A nanobody against an aromatic patch with charged edges

The site on this PUA domain-containing protein from Candidatus Bathyarchaeota poses a mixed chemical problem. Aromatic side chains offer surface to bury, but acidic and basic groups lie beside them, and these are costly to remove from water unless a binder supplies polar partners.

Target: MIMKDLQKIRAVADYQFGKNTGTKMFPDTVRIVFSKNTGKIRHIFLEDQLLATMRPTTGLFVLTIAGAQRLTHEVIPLRLWVKLVDYAEPFVAKGRSAFAKHVIDADENIRPKDEVVILDSENNVLAVGKALLSGTEMKAFTRGIAVRVRRGVTEKS

Starting nanobody: ELQLVESGGGLVQAGGSLTVSCAASGDTSNIMKMGWSRQAPGKERELVAEITVTGKIKYADTVKGRFTISRDNAKNTLYLQMNSLKPEDTAMYYCAALEFNPNDREIPHWGQGTQVTVSG

Folding the sequences together gives this model.
Amino acid sequence: MIMKDLQKIRAVADYQFGKNTGTKMFPDTVRIVFSKNTGKIRHIFLEDQLLATMRPTTGLFVLTIAGAQRLTHEVIPLRLWVKLVDYAEPFVAKGRSAFAKHVIDADENIRPKDEVVILDSENNVLAVGKALLSGTEMKAFTRGIAVRVRRGVTEKS
Amino acid sequence: ELQLVESGGGLVQAGGSLTVSCAASGDTSNIMKMGWSRQAPGKERELVAEITVTGKIKYADTVKGRFTISRDNAKNTLYLQMNSLKPEDTAMYYCAALEFNPNDREIPHWGQGTQVTVSG
């Protein structure tokens, strides 16, 4: 692993998920996998577990469930989180998108298209996905999808 | 398709007790919450009690302390135990379920109702 590549993924994580995220999320034991077609950083593994993928179009991360679990466990303060009413949690955990009417709280710094983590009341990861509303909007709106879920924690691969 | 069938309604004296039941059949895997609403003649339908898939319960103020909602998950059956009944509890009692369908819409389902009549 080349030190400049580790520094780059840490810098992107700091930008995307908040200062001091990169060193907590990506220890020096991570394995970086590169795209054969572009030579750019593609996948980041820790102990054979995929944590994140870097999208070529944005240069930003999308998280696996394992990556989100590490982020929520290791990083304080956590950013880009969404919390739901309890009766919506089982459905979102199965991969259903989160409706704005079911959001009870959210990080107000969320912007549309951000990668977000959906949490239960005990801060366990339920899902990962893309915000369609800002953090303020998803707390205020009573209609529409707040987060387009990409993966739920109980979803089968 | 999800179907709800109520039973247990009838005539009861004021101060008496009655249990109504609602059997759910079909695909119950997407139910977010179930509950009881009632409608007296000439009045709007009102929520009586509800229980969520995670077990949280709400009651209307007019029935708190007198009514108890419960669910038997093994039988997919919802119950409403009604104690200390009053003439003003006279109504058609409807079972309802809120489904979160695959198209990301909340869909209410209603039974046909069971009549509860409180005399005296």

Numbering is sequential along each chain and follows no antibody scheme. Structures and outcomes alike are computed: a model's assessment of the predicted interface, not an assay, settles each comparison.

At the start, binder M32 in CDR1 lies against target Y87, A88, F91 and H102. CDR2 meets target D86 and Y87, while CDR3 sets F100 among target F91, R96 and F99 and pairs D104 and E106 with target R96 and K101, respectively. Each variant carries mutations in the binder and is compared with the template, the best design so far.

1. M32F with V53T gives a large predicted loss. In the template both residues rest on target Y87, and the variant cannot be placed reliably. A rigid ring may fit poorly where methionine can bend, or threonine's hydroxyl may be unwelcome against the aromatic surface.

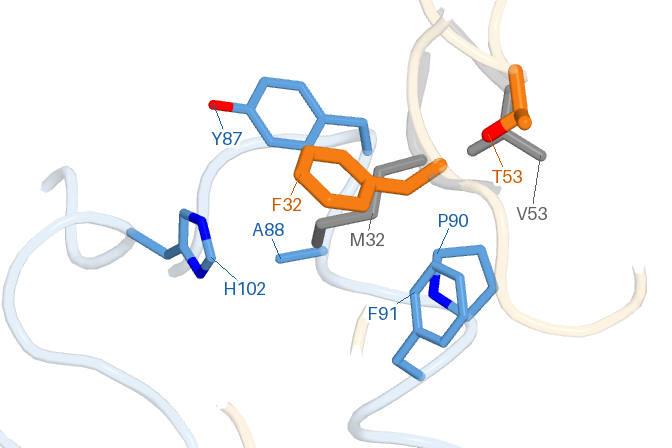
M32F and V53T near target Y87, F91 and H102, with old side chains gray, new ones orange and target residues blue. These views use one predicted model apiece and draw its polar contacts as dashes; the text goes by what most predictions agree on, which may be fewer bonds.

2. T54V with P102N is predicted to bind more weakly. Valine keeps threonine's shape but lacks a hydroxyl, so losing the hydrogen bond to target D86 is a plausible cause. Binder P102 only grazes target R96, although it may stiffen CDR3. No dependable structure emerges to separate these explanations.

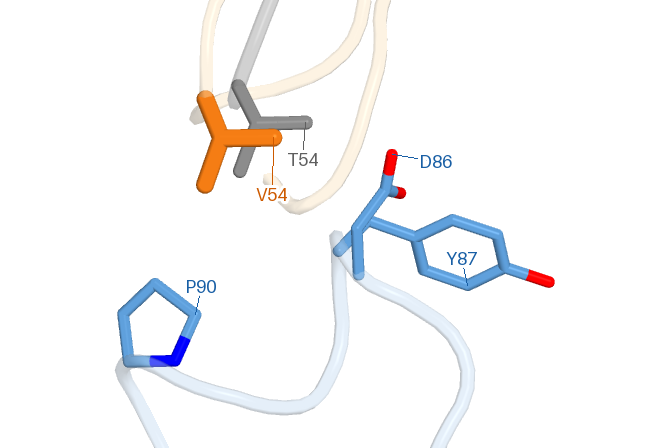
T54V beside target D86, Y87 and P90.

3. I31M with P102W comes out behind in the prediction. Before and after, position 31 merely brushes target F91 and position 102 target R96. The contacts do not explain the loss.

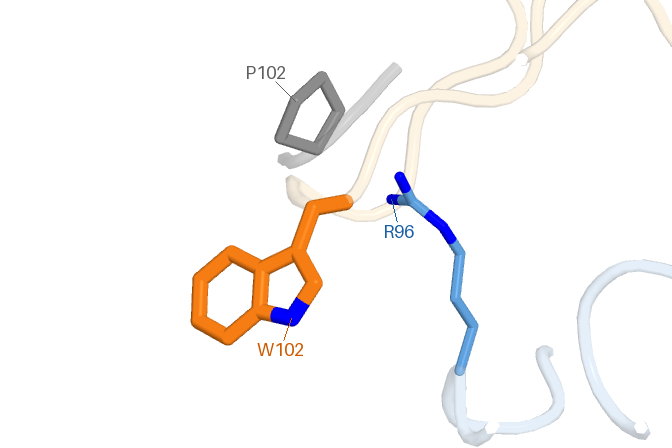
P102W near target R96, with the old binder overlaid on the new pose.

4. S29R with F100Y is predicted to be highly damaging. Binder S29 is peripheral to target F91, whereas F100 nestles among target F91, R96 and F99. An added hydroxyl may be hard to bury there, or the new arginine may repel target R96, but the variant's binding mode is uncertain.

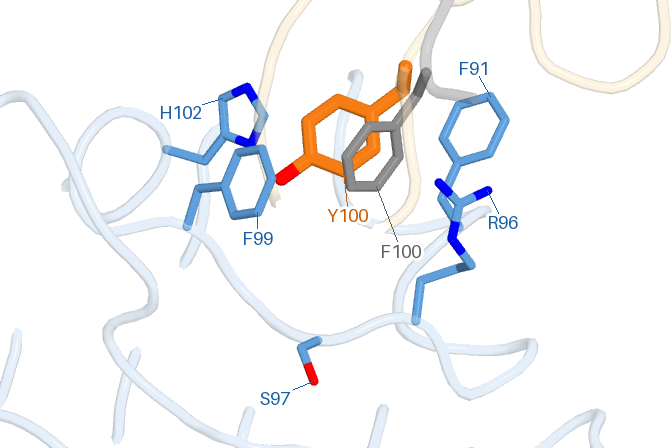
F100Y overlaid on the template's pose, among target F91, R96, F99 and H102.

5. M32G with T54D is predicted to impair binding. Glycine gives up methionine's packing, and D54 sits against target P90 without the hydrogen bond to D86, possibly because the two acids repel. The nanobody shifts: its K33 now reaches target D86 and Y87, but its E50 comes close to that same acid, and its T52 and V53 lose their packing on Y87.

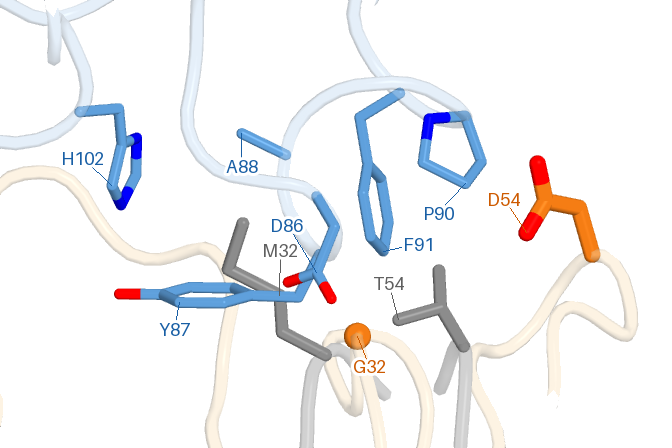
M32G and T54D with target D86, Y87, P90, F91 and H102.

6. I31Q with T54W falls far behind in the prediction. Binder I31 has little contact with target F91, while T54 hydrogen-bonds to target D86 in a space that may be too small for tryptophan. The model finds no convincing arrangement for the variant.

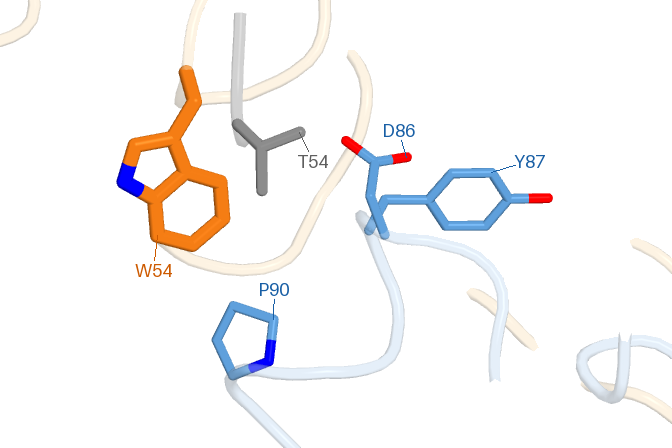
T54W superimposed on the template's pose, beside target D86, Y87 and P90.

7. S29E with K33I yields a large predicted gain and becomes the template. Position 29 stays at the fringe of target F91, but I33 packs against target Y87, which lysine scarcely reached. A nonpolar side chain on that ring is the likelier benefit, though neither mutation is tested alone. Elsewhere, binder V53 gains target P90, F100 gains target H102, and M32 leaves target A88. The CDR3 backbone moves its hydrogen bonding from target R96 to K101.

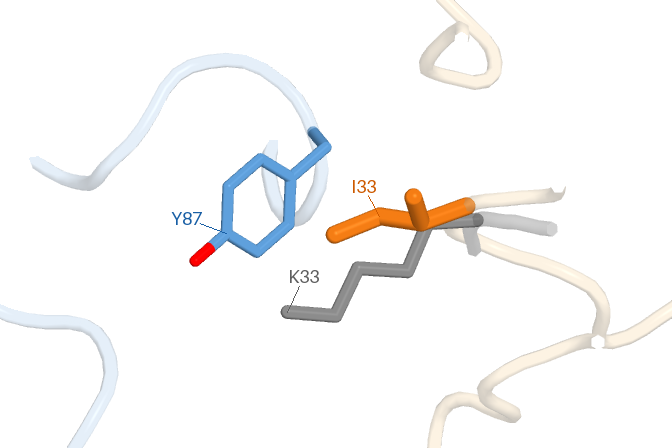
K33I next to target Y87.

8. I31W with T54I is predicted to bind far more weakly. Isoleucine has no hydroxyl to offer target D86, and tryptophan adds bulk where I31 only skims target F91. Either could be responsible, and the complex is too uncertain to show new contacts.

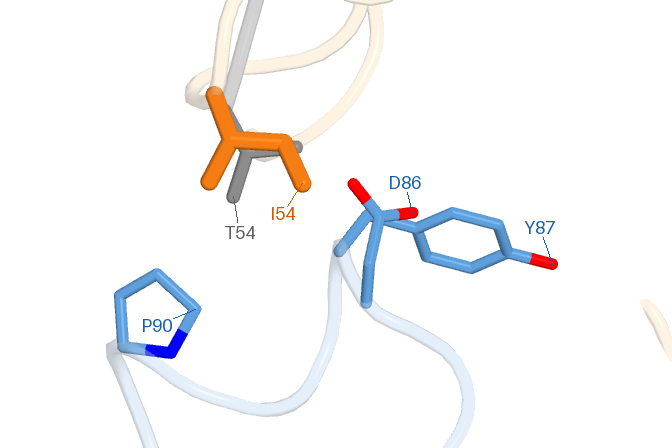
T54I placed on the template's pose, near target D86, Y87 and P90.

9. N101D with E106D comes out ahead in the prediction, and both mutations join the template. Binder D101 loses the backbone hydrogen bond to target K101 and lightly touches target F99, while the shorter D106 keeps the salt bridge to K101. Binder D104 now also pairs with that lysine, hydrogen-bonds to the backbone of target G144 and lies against target F99, which binder P102 releases. The benefit may come from this reseating of the loop.

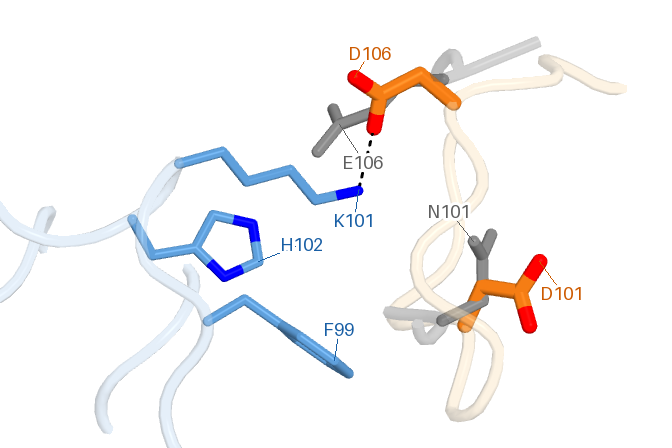
N101D and E106D with target F99, K101 and H102.

10. N30Q with D104N brings a predicted loss. Position 30 keeps its hydrogen bond to target R96. N104 still meets target K101, but trades the salt bridge for a hydrogen bond and loses target F99, R143 and G144. Since asparagine and aspartate are similar in size, this suggests that the charge matters.

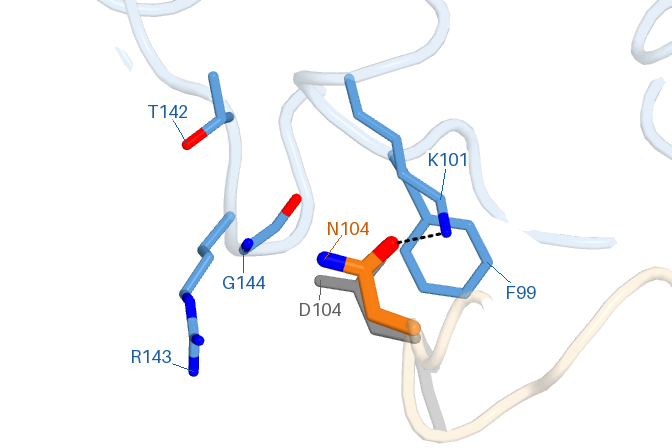
D104N among target F99, K101, R143 and G144.

11. I33W with T54Q is predicted to impair binding severely. W33 remains on target Y87, and Q54 hydrogen-bonds to target E89 and the backbone of D86. The contacts offer no clear explanation, though larger side chains may strain the fit.

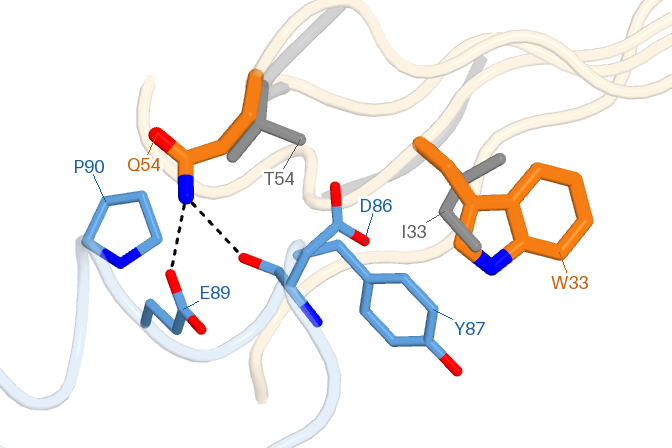
I33W and T54Q with target D86, Y87, E89 and P90.

12. K56R with D104G is predicted to be damaging. R56 forms a salt bridge with target D86, but G104 has only a backbone hydrogen bond to target K101, and CDR2 loses some packing on target D86 and P90. The new ion pair apparently cannot make up for the aspartate's network.

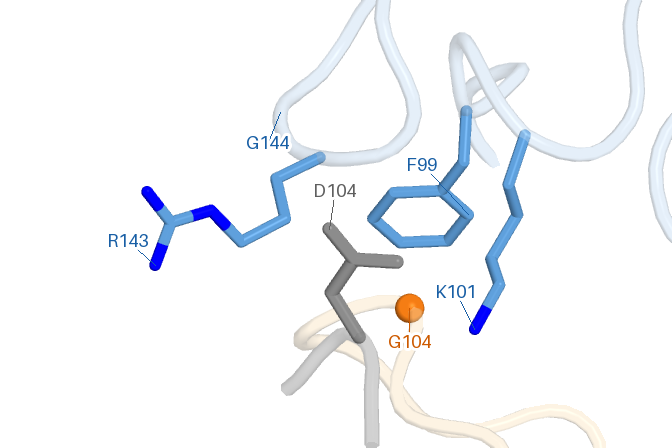
D104G near target F99, K101, R143 and G144.

13. I33V with D104W produces a large predicted loss. V33 still contacts target Y87, and binder K56 gains a salt bridge to target D86. W104 spreads over target F99, R143 and G144 without the aspartate's salt bridge or hydrogen bonds. Packing seems a poor substitute for these, although the smaller valine may also contribute.

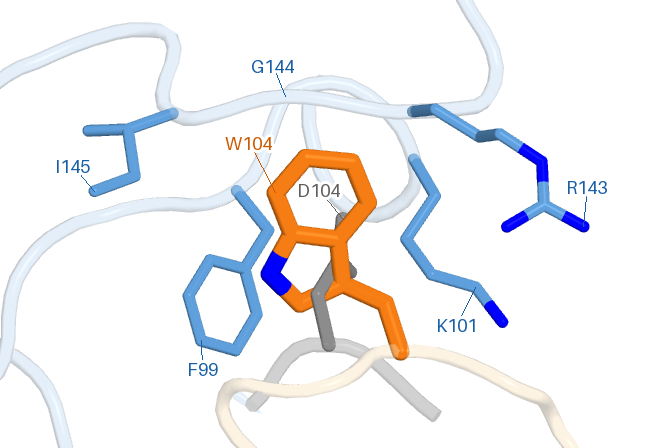
D104W with target F99, K101, R143 and G144.

14. I33Y with D106Q comes out far behind in the prediction. Y33 stays against target Y87, but neighbouring M32 loses target H102. Neutral Q106 gives up the salt bridge and hardly reaches target K101. Crowding in CDR1 and the missing charge are both possible causes.

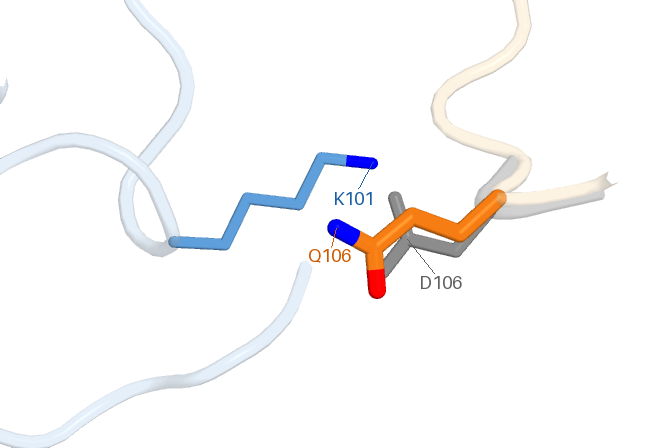
D106Q beside target K101.

15. D104V with D106Y is predicted to bind much more weakly. V104 rests on target F99 and Y106 on target K101, but neither can form a salt bridge. The lysine is probably left at the interface with its charge poorly compensated.

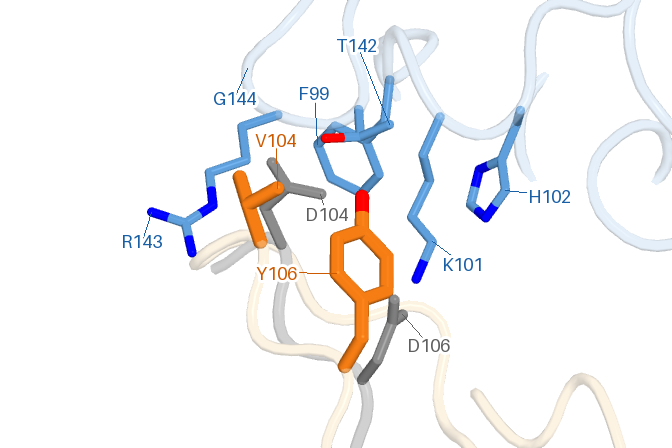
D104V and D106Y with target F99, K101, H102, R143 and G144.

The best design overall is variant 9, which carries S29E, K33I, N101D and E106D. Its interface is confidently modelled, and it is predicted to bind far more tightly than the starting nanobody.

Final nanobody: ELQLVESGGGLVQAGGSLTVSCAASGDTENIMIMGWSRQAPGKERELVAEITVTGKIKYADTVKGRFTISRDNAKNTLYLQMNSLKPEDTAMYYCAALEFDPNDRDIPHWGQGTQVTVSG

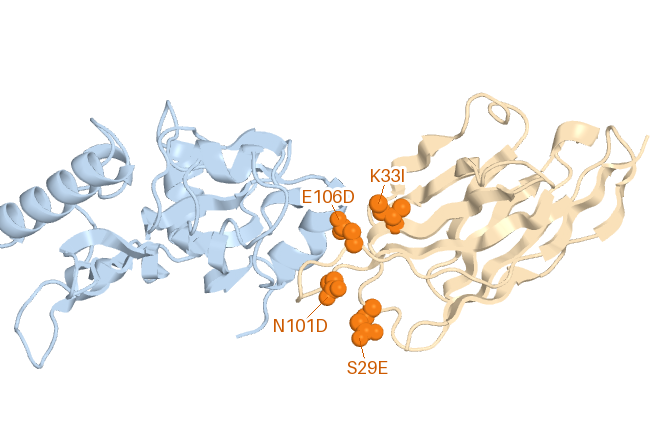
The final complex, with the target pale blue, the binder pale orange and side chains that differ from the start as orange spheres.

The predictions favor a nonpolar centre with polar partners on either side. Binder M32, I33, V53 and F100 together cover target Y87, P90, F91, F99 and H102, with aliphatic side chains on Y87 and a phenyl ring at position 100. On one side, the small hydroxyl-bearing T52 and T54 hydrogen-bond to target D86. On the other, the short acids D104 and D106 pair with target K101, D104 also engages target R143 and G144, and binder N30 hydrogen-bonds to target R96.

Because the mutations come in pairs, preferences at single positions remain inferences. With that caution, the predictions favor keeping threonine at 54 and negative charge at 104 and 106. They argue against glycine or phenylalanine at 32, lysine or an aromatic ring at 33, and an added hydroxyl at 100.